Biochemist: Which surface of the target does this binder cover?

Structural biologist: A largely hydrophobic stretch of helices, loop and strand, with charged residues along its edges, on a glutamate ligase domain-containing protein from Marinobacter. All structures and binding outcomes here are model predictions, so experiments could show something different.

Biochemist: The target sequence is: MAIAAARELGAGDEAIKAGLAALKPVKGRLQMMVLTPKLTVIDDSYNANPASMKAALDVLAARPASRVVVLGAMAELGQDSLALHREVGEFARARGIERLIAVGPGCEGYVEGFGDAAEVCASHDDAVRRLFEGPAESQTVLVKGSRSSAMDRVVEGIQEKVGNACCSG

Our first lead, an 87-residue minibinder, is: NLISFDEFLNKLGKAYLKELAKVREEYADEDNEEELELAELHLFYQFKHIAVKYMNKLNGGKPVDLEEEAEIQKRFRKRIKKVAKAQ

Predicted starting complex, target first:
């Protein structure tokens, strides 16, 4: 009895509750690392879902050009997985992100949504190598994906590559 | 029942300020200013997308376009300021 009345009165509250349930809690890990004067990494690699992915892409898009996103697949999305990945890729393109690097299996939707300019890598090491190829321009790199895509390996690889170049002398 | 977008933004702004306070408490550390700024910005965009999703629902499922989304973002920033001053 009381439950039904509370739900009816809280229609807007239900939408807010649903949105909050999709949020990463404050305990989630988000780090910005200035690795060189020309390379900033936003490490958001612990986990991903469609809502957190769009928010992270908005954060990236607010940074100065050039903006690069390195994505592993989202997990546990069920039947809608391809469509949800496509939506993320489309979102990144619409926000003017200059490069999307898709890493590992399950990223077909990102490529479909972002378009022909999307770069596909089979491994974390390949993604790190690909990121460092090309002109040395200032860039901010967002790294994100599901826990099972282990995108923290990309962050570690970037740090190692910068550290080796910096400290090899 | 759906409430008006203005009423929704008011409720959402109150919820945002509550969550912002939690983020600020979590990051109460002298050496994390850039991380706090990033966390606050990320939280803001998560809430903006809640607002966009609600507007889509008010539009019968029709997605807002980029111009409408930018307007929602601007309205939400103003609502947050208004709610904060009323506290």
């Amino acid at each position: 009895m009381a439950i039904a009345a509370a739900r009816e009165l809280g229609a807007g509250d239900e939408a807010i509750k649903a949105g909050l349930a999709a949020l990463k809690p404050v305990k989630g890990r988000l780090q910005m690392m200035v690795l060189t004067p020309k390379l900033t990494v936003i490490d958001d690699s612990y986990n991903a879902n469609p809502a957190s992915m769009k928010a992270a892409l908005d954060v990236l898009a607010a940074r100065p050009a050039s903006r690069v996103v390195v994505l592993g697949a989202m997990a546990e999305l069920g039947q809608d997985s391809l469509a949800l990945h496509r939506e993320v890729g489309e979102f990144a393109r619409a926000r003017g992100i200059e490069r999307l690097i898709a890493v590992g299996p399950g990223c077909e939707g990102y490529v479909e949504g972002f378009g022909d300019a999307a770069e596909v890598c089979a491994s974390h090491d390949d993604a790190v190598r690909r990121l460092f190829e090309g002109p040395a321009e200032s860039q901010t790199v967002l790294v994100k994906g599901s826990r099972s895509s282990a995108m923290d390996r990309v962050v570690e690889g970037i740090q190692e590559k910068v550290g080796n170049a910096c400290c090899s002398g | 029942n759906l409430i008006s977008f203005d009423e929704f933004l008011n409720k959402l702004g109150k919820a945002y300020l509550k969550e912002l306070a939690k983020v600020r408490e979590e990051y109460a550390d002298e050496d994390n200013e850039e991380e706090l700024e990033l966390a606050e910005l990320h939280l803001f965009y998560q809430f903006k997308h809640i607002a966009v999703k609600y507007m889509n629902k008010l539009n019968g499922g029709k997605p807002v376009d980029l111009e409408e989304e930018a307007e929602i973002q601007k309205r939400f920033r103003k609502r947050i300021k208004k709610v904060a001053k009323a506290q």

Binder Glu34, in helix 2, rests against target Met32. Does Glu34→Arg improve recognition?

Structural biologist: No, predicted recognition worsens. Arginine still touches Met32, so the contacts don't explain the loss.

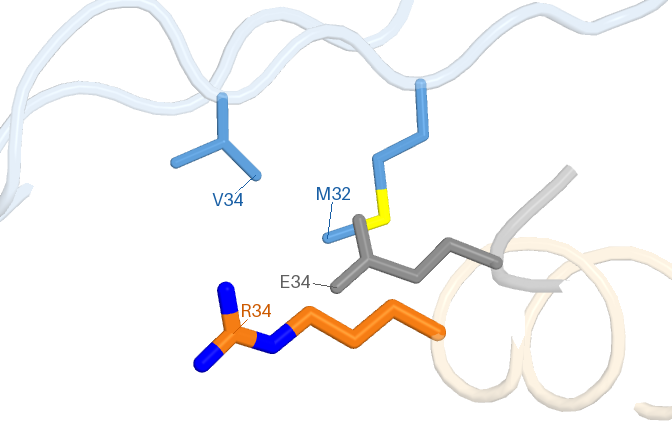
Glu34→Arg near target Met32 and Val34, with the old side chain gray, the new one orange and target residues blue. Throughout, dashed lines are the polar contacts of just the one model drawn; the text counts only contacts that most of the models share.

Biochemist: Binder Leu38 nestles among target Leu30, Met32, Ile42 and Val59. What would you expect from Leu38→Gly?

Structural biologist: Probably much weaker binding. The mutant has no reliable placement on the target. Glycine likely leaves that hydrophobic pocket empty and may also loosen helix 2.

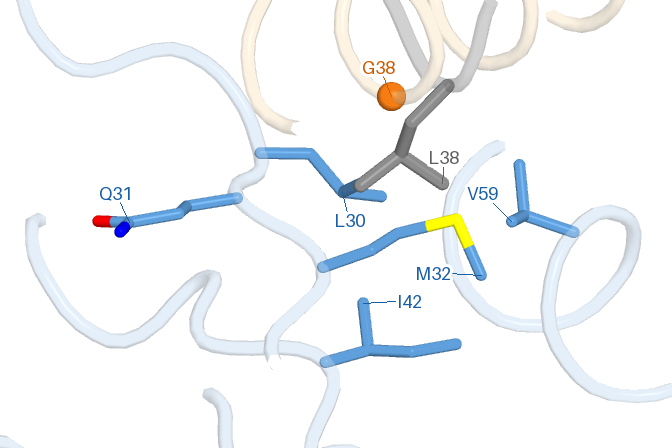
Leu38→Gly among target Leu30, Met32, Ile42 and Val59.

Biochemist: Binder His49 touches target Lys54 and Phe91 and hydrogen-bonds to Asp58. Would His49→Asp outcompete the current lead?

Structural biologist: No, it is predicted to lose. Aspartate only grazes Lys54 and gives up the other contacts, probably because it is short and cannot donate that hydrogen bond.

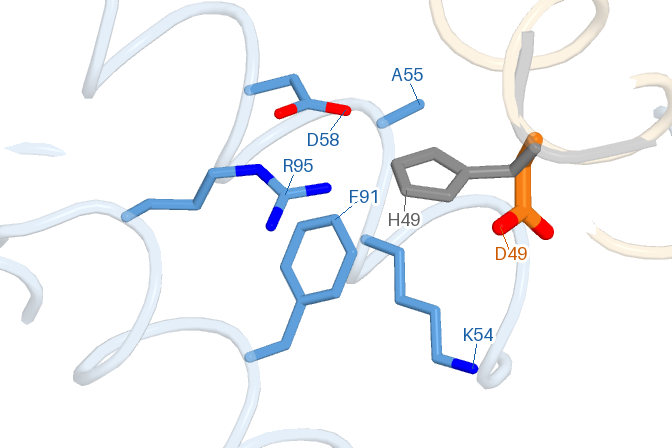
His49→Asp near target Lys54, Asp58 and Phe91.

Biochemist: Tyr45, midway along binder helix 2, lies across target Ala55, Asp58 and Val59. What's the verdict on Tyr45→Arg?

Structural biologist: Unfavourable, with far weaker predicted binding. No dependable complex emerges. Arginine could in principle pair with Asp58, but this patch seems to need the broad aromatic ring.

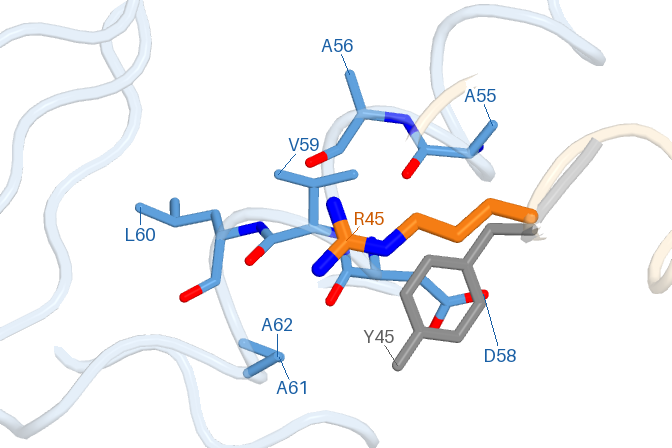
Tyr45→Arg laid onto the current lead's pose, near target Ala55, Asp58 and Val59.

Biochemist: Binder Leu41 also contacts target Val59. Does Leu41→Phe reduce affinity?

Structural biologist: Yes, predicted affinity falls. Phenylalanine hardly reaches Val59, and binder His42 loses it too, although contacts appear with target Leu23 and Lys27. The rigid ring probably fits less snugly than leucine.

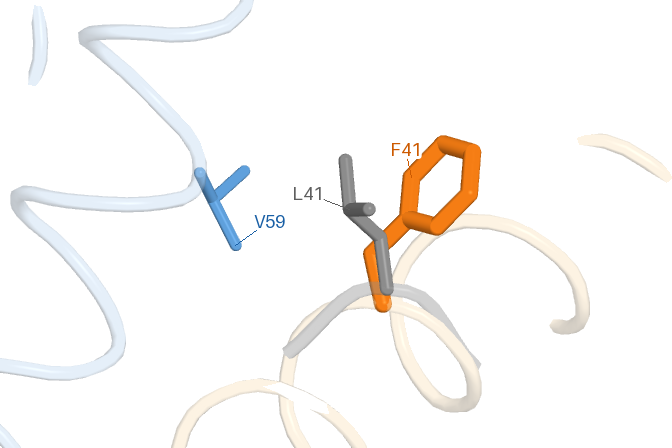
Leu41→Phe beside target Val59.

Biochemist: Binder Leu38 and Tyr45 share target Val59 as a partner. Does Leu38→Val with Tyr45→Arg improve recognition?

Structural biologist: No, modelled recognition is far worse, and the binding position becomes uncertain. The arginine does that alone, so valine's effect cannot be judged.

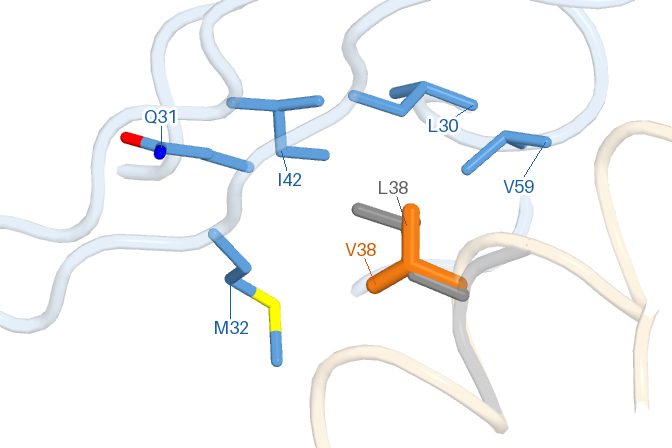
Leu38→Val laid onto the current lead's pose, among target Leu30, Met32, Ile42 and Val59.

Biochemist: In binder helix 1, Phe8 covers target Gly12, Ala15 and Ile16. What should Phe8→Leu do to binding?

Structural biologist: I'd expect it to weaken. Leucine keeps only Ile16, and binder Tyr54 also loses target Ala15. The smaller side chain apparently cannot span this patch.

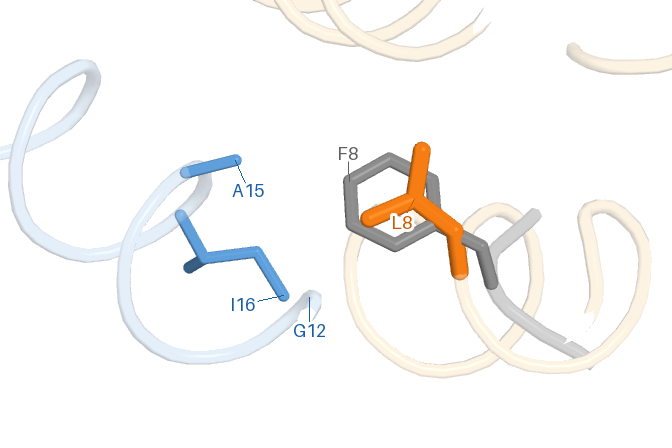
Phe8→Leu against target Gly12, Ala15 and Ile16.

Biochemist: Binder Lys22 has no lasting target contact, while Tyr45 covers the patch around target Asp58. Would Lys22→Val with Tyr45→Asp outcompete the current lead?

Structural biologist: No, it is predicted to lose heavily, with no trustworthy bound arrangement. Trading the ring for a negative charge beside Asp58 is the likelier cause, though the replacements aren't separated.

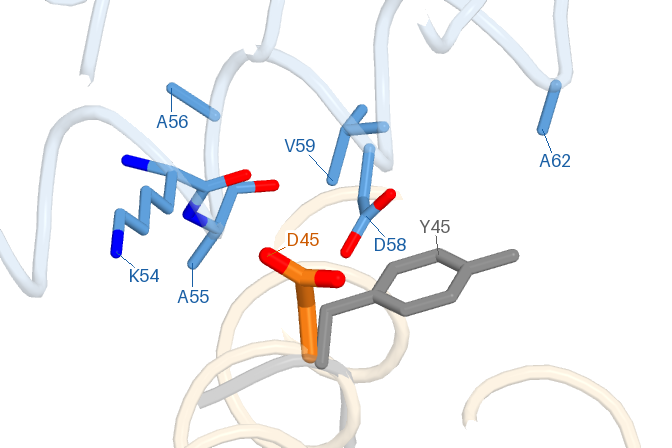
Tyr45→Asp laid onto the current lead's pose, near target Ala55, Asp58 and Val59.

Biochemist: Binder Lys11 forms a salt bridge with target Asp13. Glu69, in binder helix 3, forms one with target Arg95, close to Asp58. What's the verdict on Lys11→Arg with Glu69→Asn?

Structural biologist: Unfavourable, with weaker computed binding. Arginine keeps its bridge, but asparagine merely brushes target Phe91. Elsewhere, contacts form with target Lys27, while binder Leu38 loses target Ile42. I suspect the missing Arg95 bridge, but either replacement could contribute.

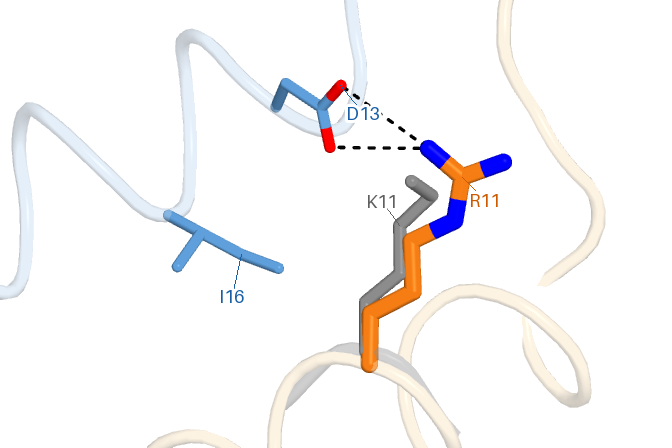
Lys11→Arg near target Asp13 and Ile16.

Biochemist: At that same bridge to target Arg95, does Glu69→Asp reduce affinity?

Structural biologist: No, predicted affinity stays about the same. The shorter acid still pairs with Arg95, though binder Leu38 loses target Ile42. Charge seems to matter more than length here. The current lead keeps Glu69.

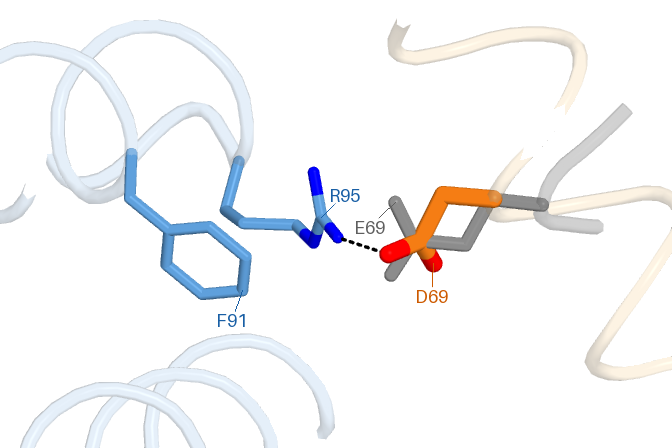
Glu69→Asp near target Phe91 and Arg95.

Biochemist: Binder Lys48 pairs with target Asp58, near the positive Arg95. Does Lys48→Arg improve recognition?

Structural biologist: No, it worsens in the prediction. Both the salt bridge and the nearby like charge remain, while binder Leu38 slips off target Ile42 and binder Glu69 sits farther from Asp58. None of that clearly explains the result.

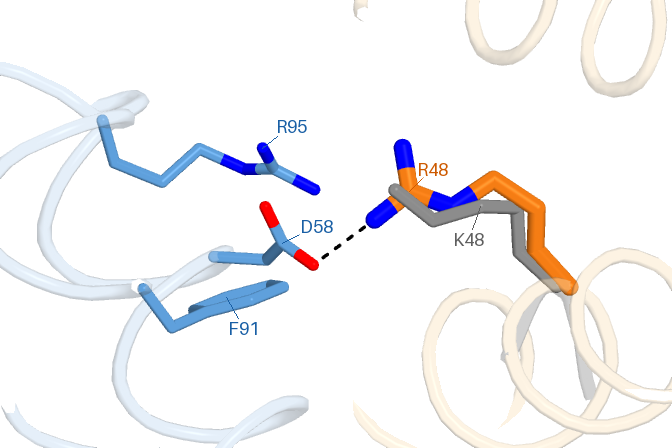
Lys48→Arg near target Asp58, Phe91 and Arg95.

Biochemist: Binder Glu35 has no consistent partner, whereas Tyr45 lies on target Ala55, Asp58 and Val59. What would you expect from Glu35→Tyr with Tyr45→Asn?

Structural biologist: Much weaker binding is expected, and the mutant cannot be placed with confidence. Every mutant lacking Tyr45 behaves this way, which points to the lost ring and leaves the effect of Tyr35 unknown.

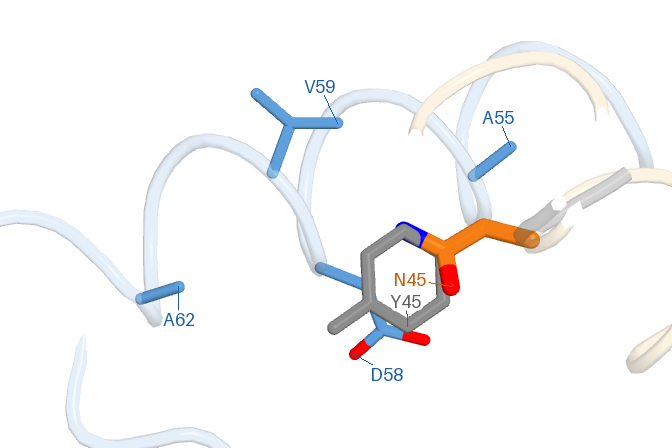
Tyr45→Asn near target Ala55, Asp58, Val59 and Ala62.

Biochemist: Gln73, in binder helix 3, makes no sustained contact with the target. Would Gln73→Ala outcompete the current lead?

Structural biologist: No, the prediction has it losing. Alanine has no steady partner either. The binder gains contacts with target Leu23 and Lys27 and loses one with Ile42, which offers no clear explanation.

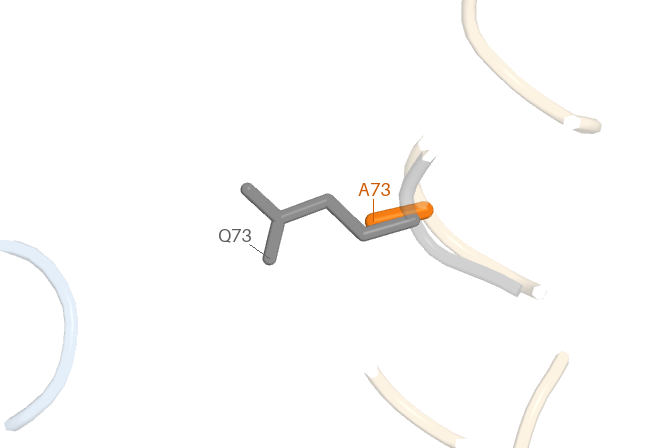
Gln73→Ala, with no target residue close enough to be drawn.

Biochemist: Leu12, in binder helix 1, touches target Ile16. What's the verdict on Leu12→Trp?

Structural biologist: Favourable: predicted binding improves, and Trp12 joins the current lead. It keeps Ile16 and adds target Gly19 and Leu20, so the large indole probably buries more of that helix's nonpolar face. Binder Glu26 also gains a backbone hydrogen bond with target Lys27, though a few contacts elsewhere lapse.

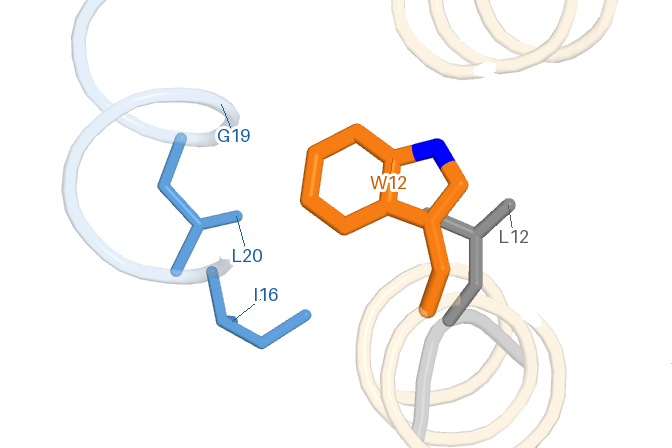
Leu12→Trp against target Ile16, Gly19 and Leu20.

Biochemist: Binder His42 now touches target Val26, Arg29 and Leu30. Binder His49 meets target Lys54, Ala55 and Phe91 and hydrogen-bonds to Asp58. Does His42→Tyr with His49→Glu reduce affinity?

Structural biologist: No, predicted affinity rises, and both are carried forward. Tyr42 contacts target Val26, Leu30, Ala55 and Ala56. Glu49 touches target Ala51 and Lys54, but trades the Asp58 hydrogen bond for a nearby like charge. Tyrosine spanning loop and helix may outweigh that cost, or glutamate may reach Lys54 better than aspartate does. Neither replacement can take the credit alone.

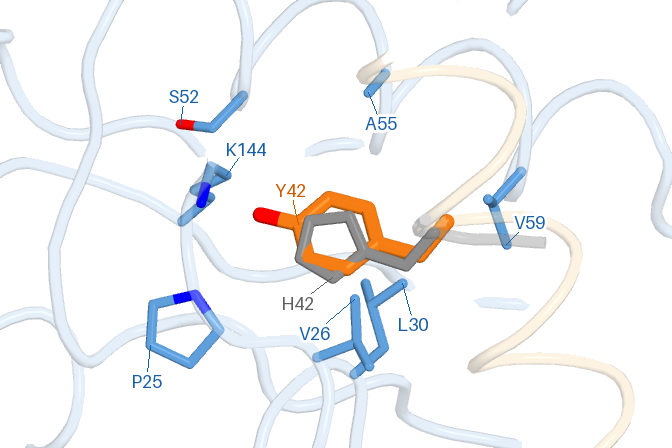
His42→Tyr near target Val26, Leu30, Ala55 and Val59.

Biochemist: Binder Glu69 still pairs with target Arg95 while sitting near the negative Asp58. Does Glu69→Leu improve recognition?

Structural biologist: No, modelled recognition worsens sharply, so Glu69 stays. Leucine finds no stable partner. Together with the aspartate and asparagine mutants, this suggests the salt bridge is worth more than relief from repulsion.

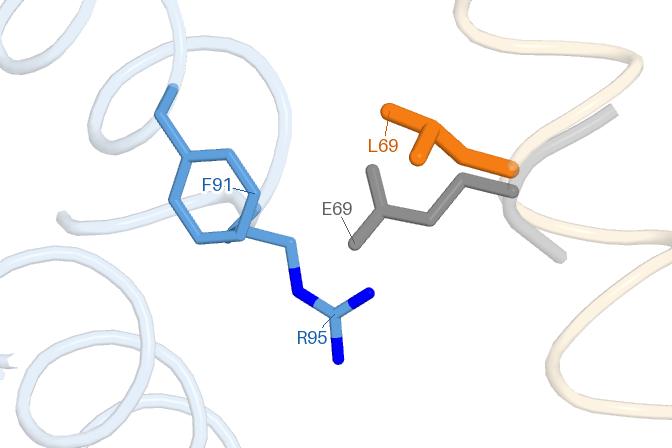
Glu69→Leu near target Phe91 and Arg95.

Biochemist: In the current lead, binder Glu35 only skims target Met32. What would you expect from Glu35→Gln?

Structural biologist: Stronger binding is predicted, and the replacement is kept. Gln35 hydrogen-bonds to the backbone of target Leu30 and Met32 and rests against Gln31. Its amide can both donate and accept hydrogen bonds, which probably suits this backbone better than a carboxylate that only accepts. Binder Leu38 also regains target Ile42, and binder Tyr42 and Tyr45 pick up target Val59.

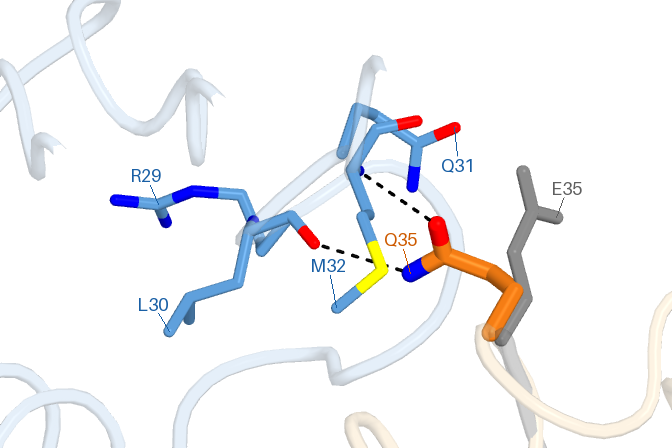
Glu35→Gln beside target Arg29, Leu30, Gln31 and Met32.

Biochemist: Which design is best overall?

Structural biologist: The one carrying Leu12→Trp, Glu35→Gln, His42→Tyr and His49→Glu. It is predicted to bind far better than the start, with a confidently modelled interface.

Its sequence is: NLISFDEFLNKWGKAYLKELAKVREEYADEDNEEQLELAELYLFYQFKEIAVKYMNKLNGGKPVDLEEEAEIQKRFRKRIKKVAKAQ

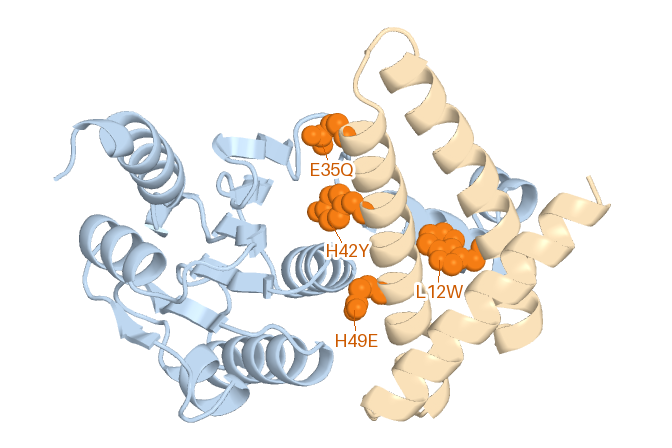
The final complex, with the target pale blue, the binder pale orange and the side chains that differ from the start as orange spheres.

Biochemist: So what does this target want from a binder?

Structural biologist: The predictions favour a hydrophobic core on binder helix 2, with Leu38, Leu41 and Tyr45 gathered around target Val59. On helix 1, they favour large aromatics at positions 8 and 12, covering the surface around target Ile16. Among polar residues, they prefer an amide at binder position 35 for the target backbone, and an acid at 69 for target Arg95. Binder Tyr42 and Glu49 are supported only as a pair.

They argue most strongly against removing the ring at binder position 45, or placing glycine at 38 or leucine at 69. Smaller predicted losses come with leucine at 8, phenylalanine at 41, aspartate at 49, arginine at 34 or 48, and alanine at 73.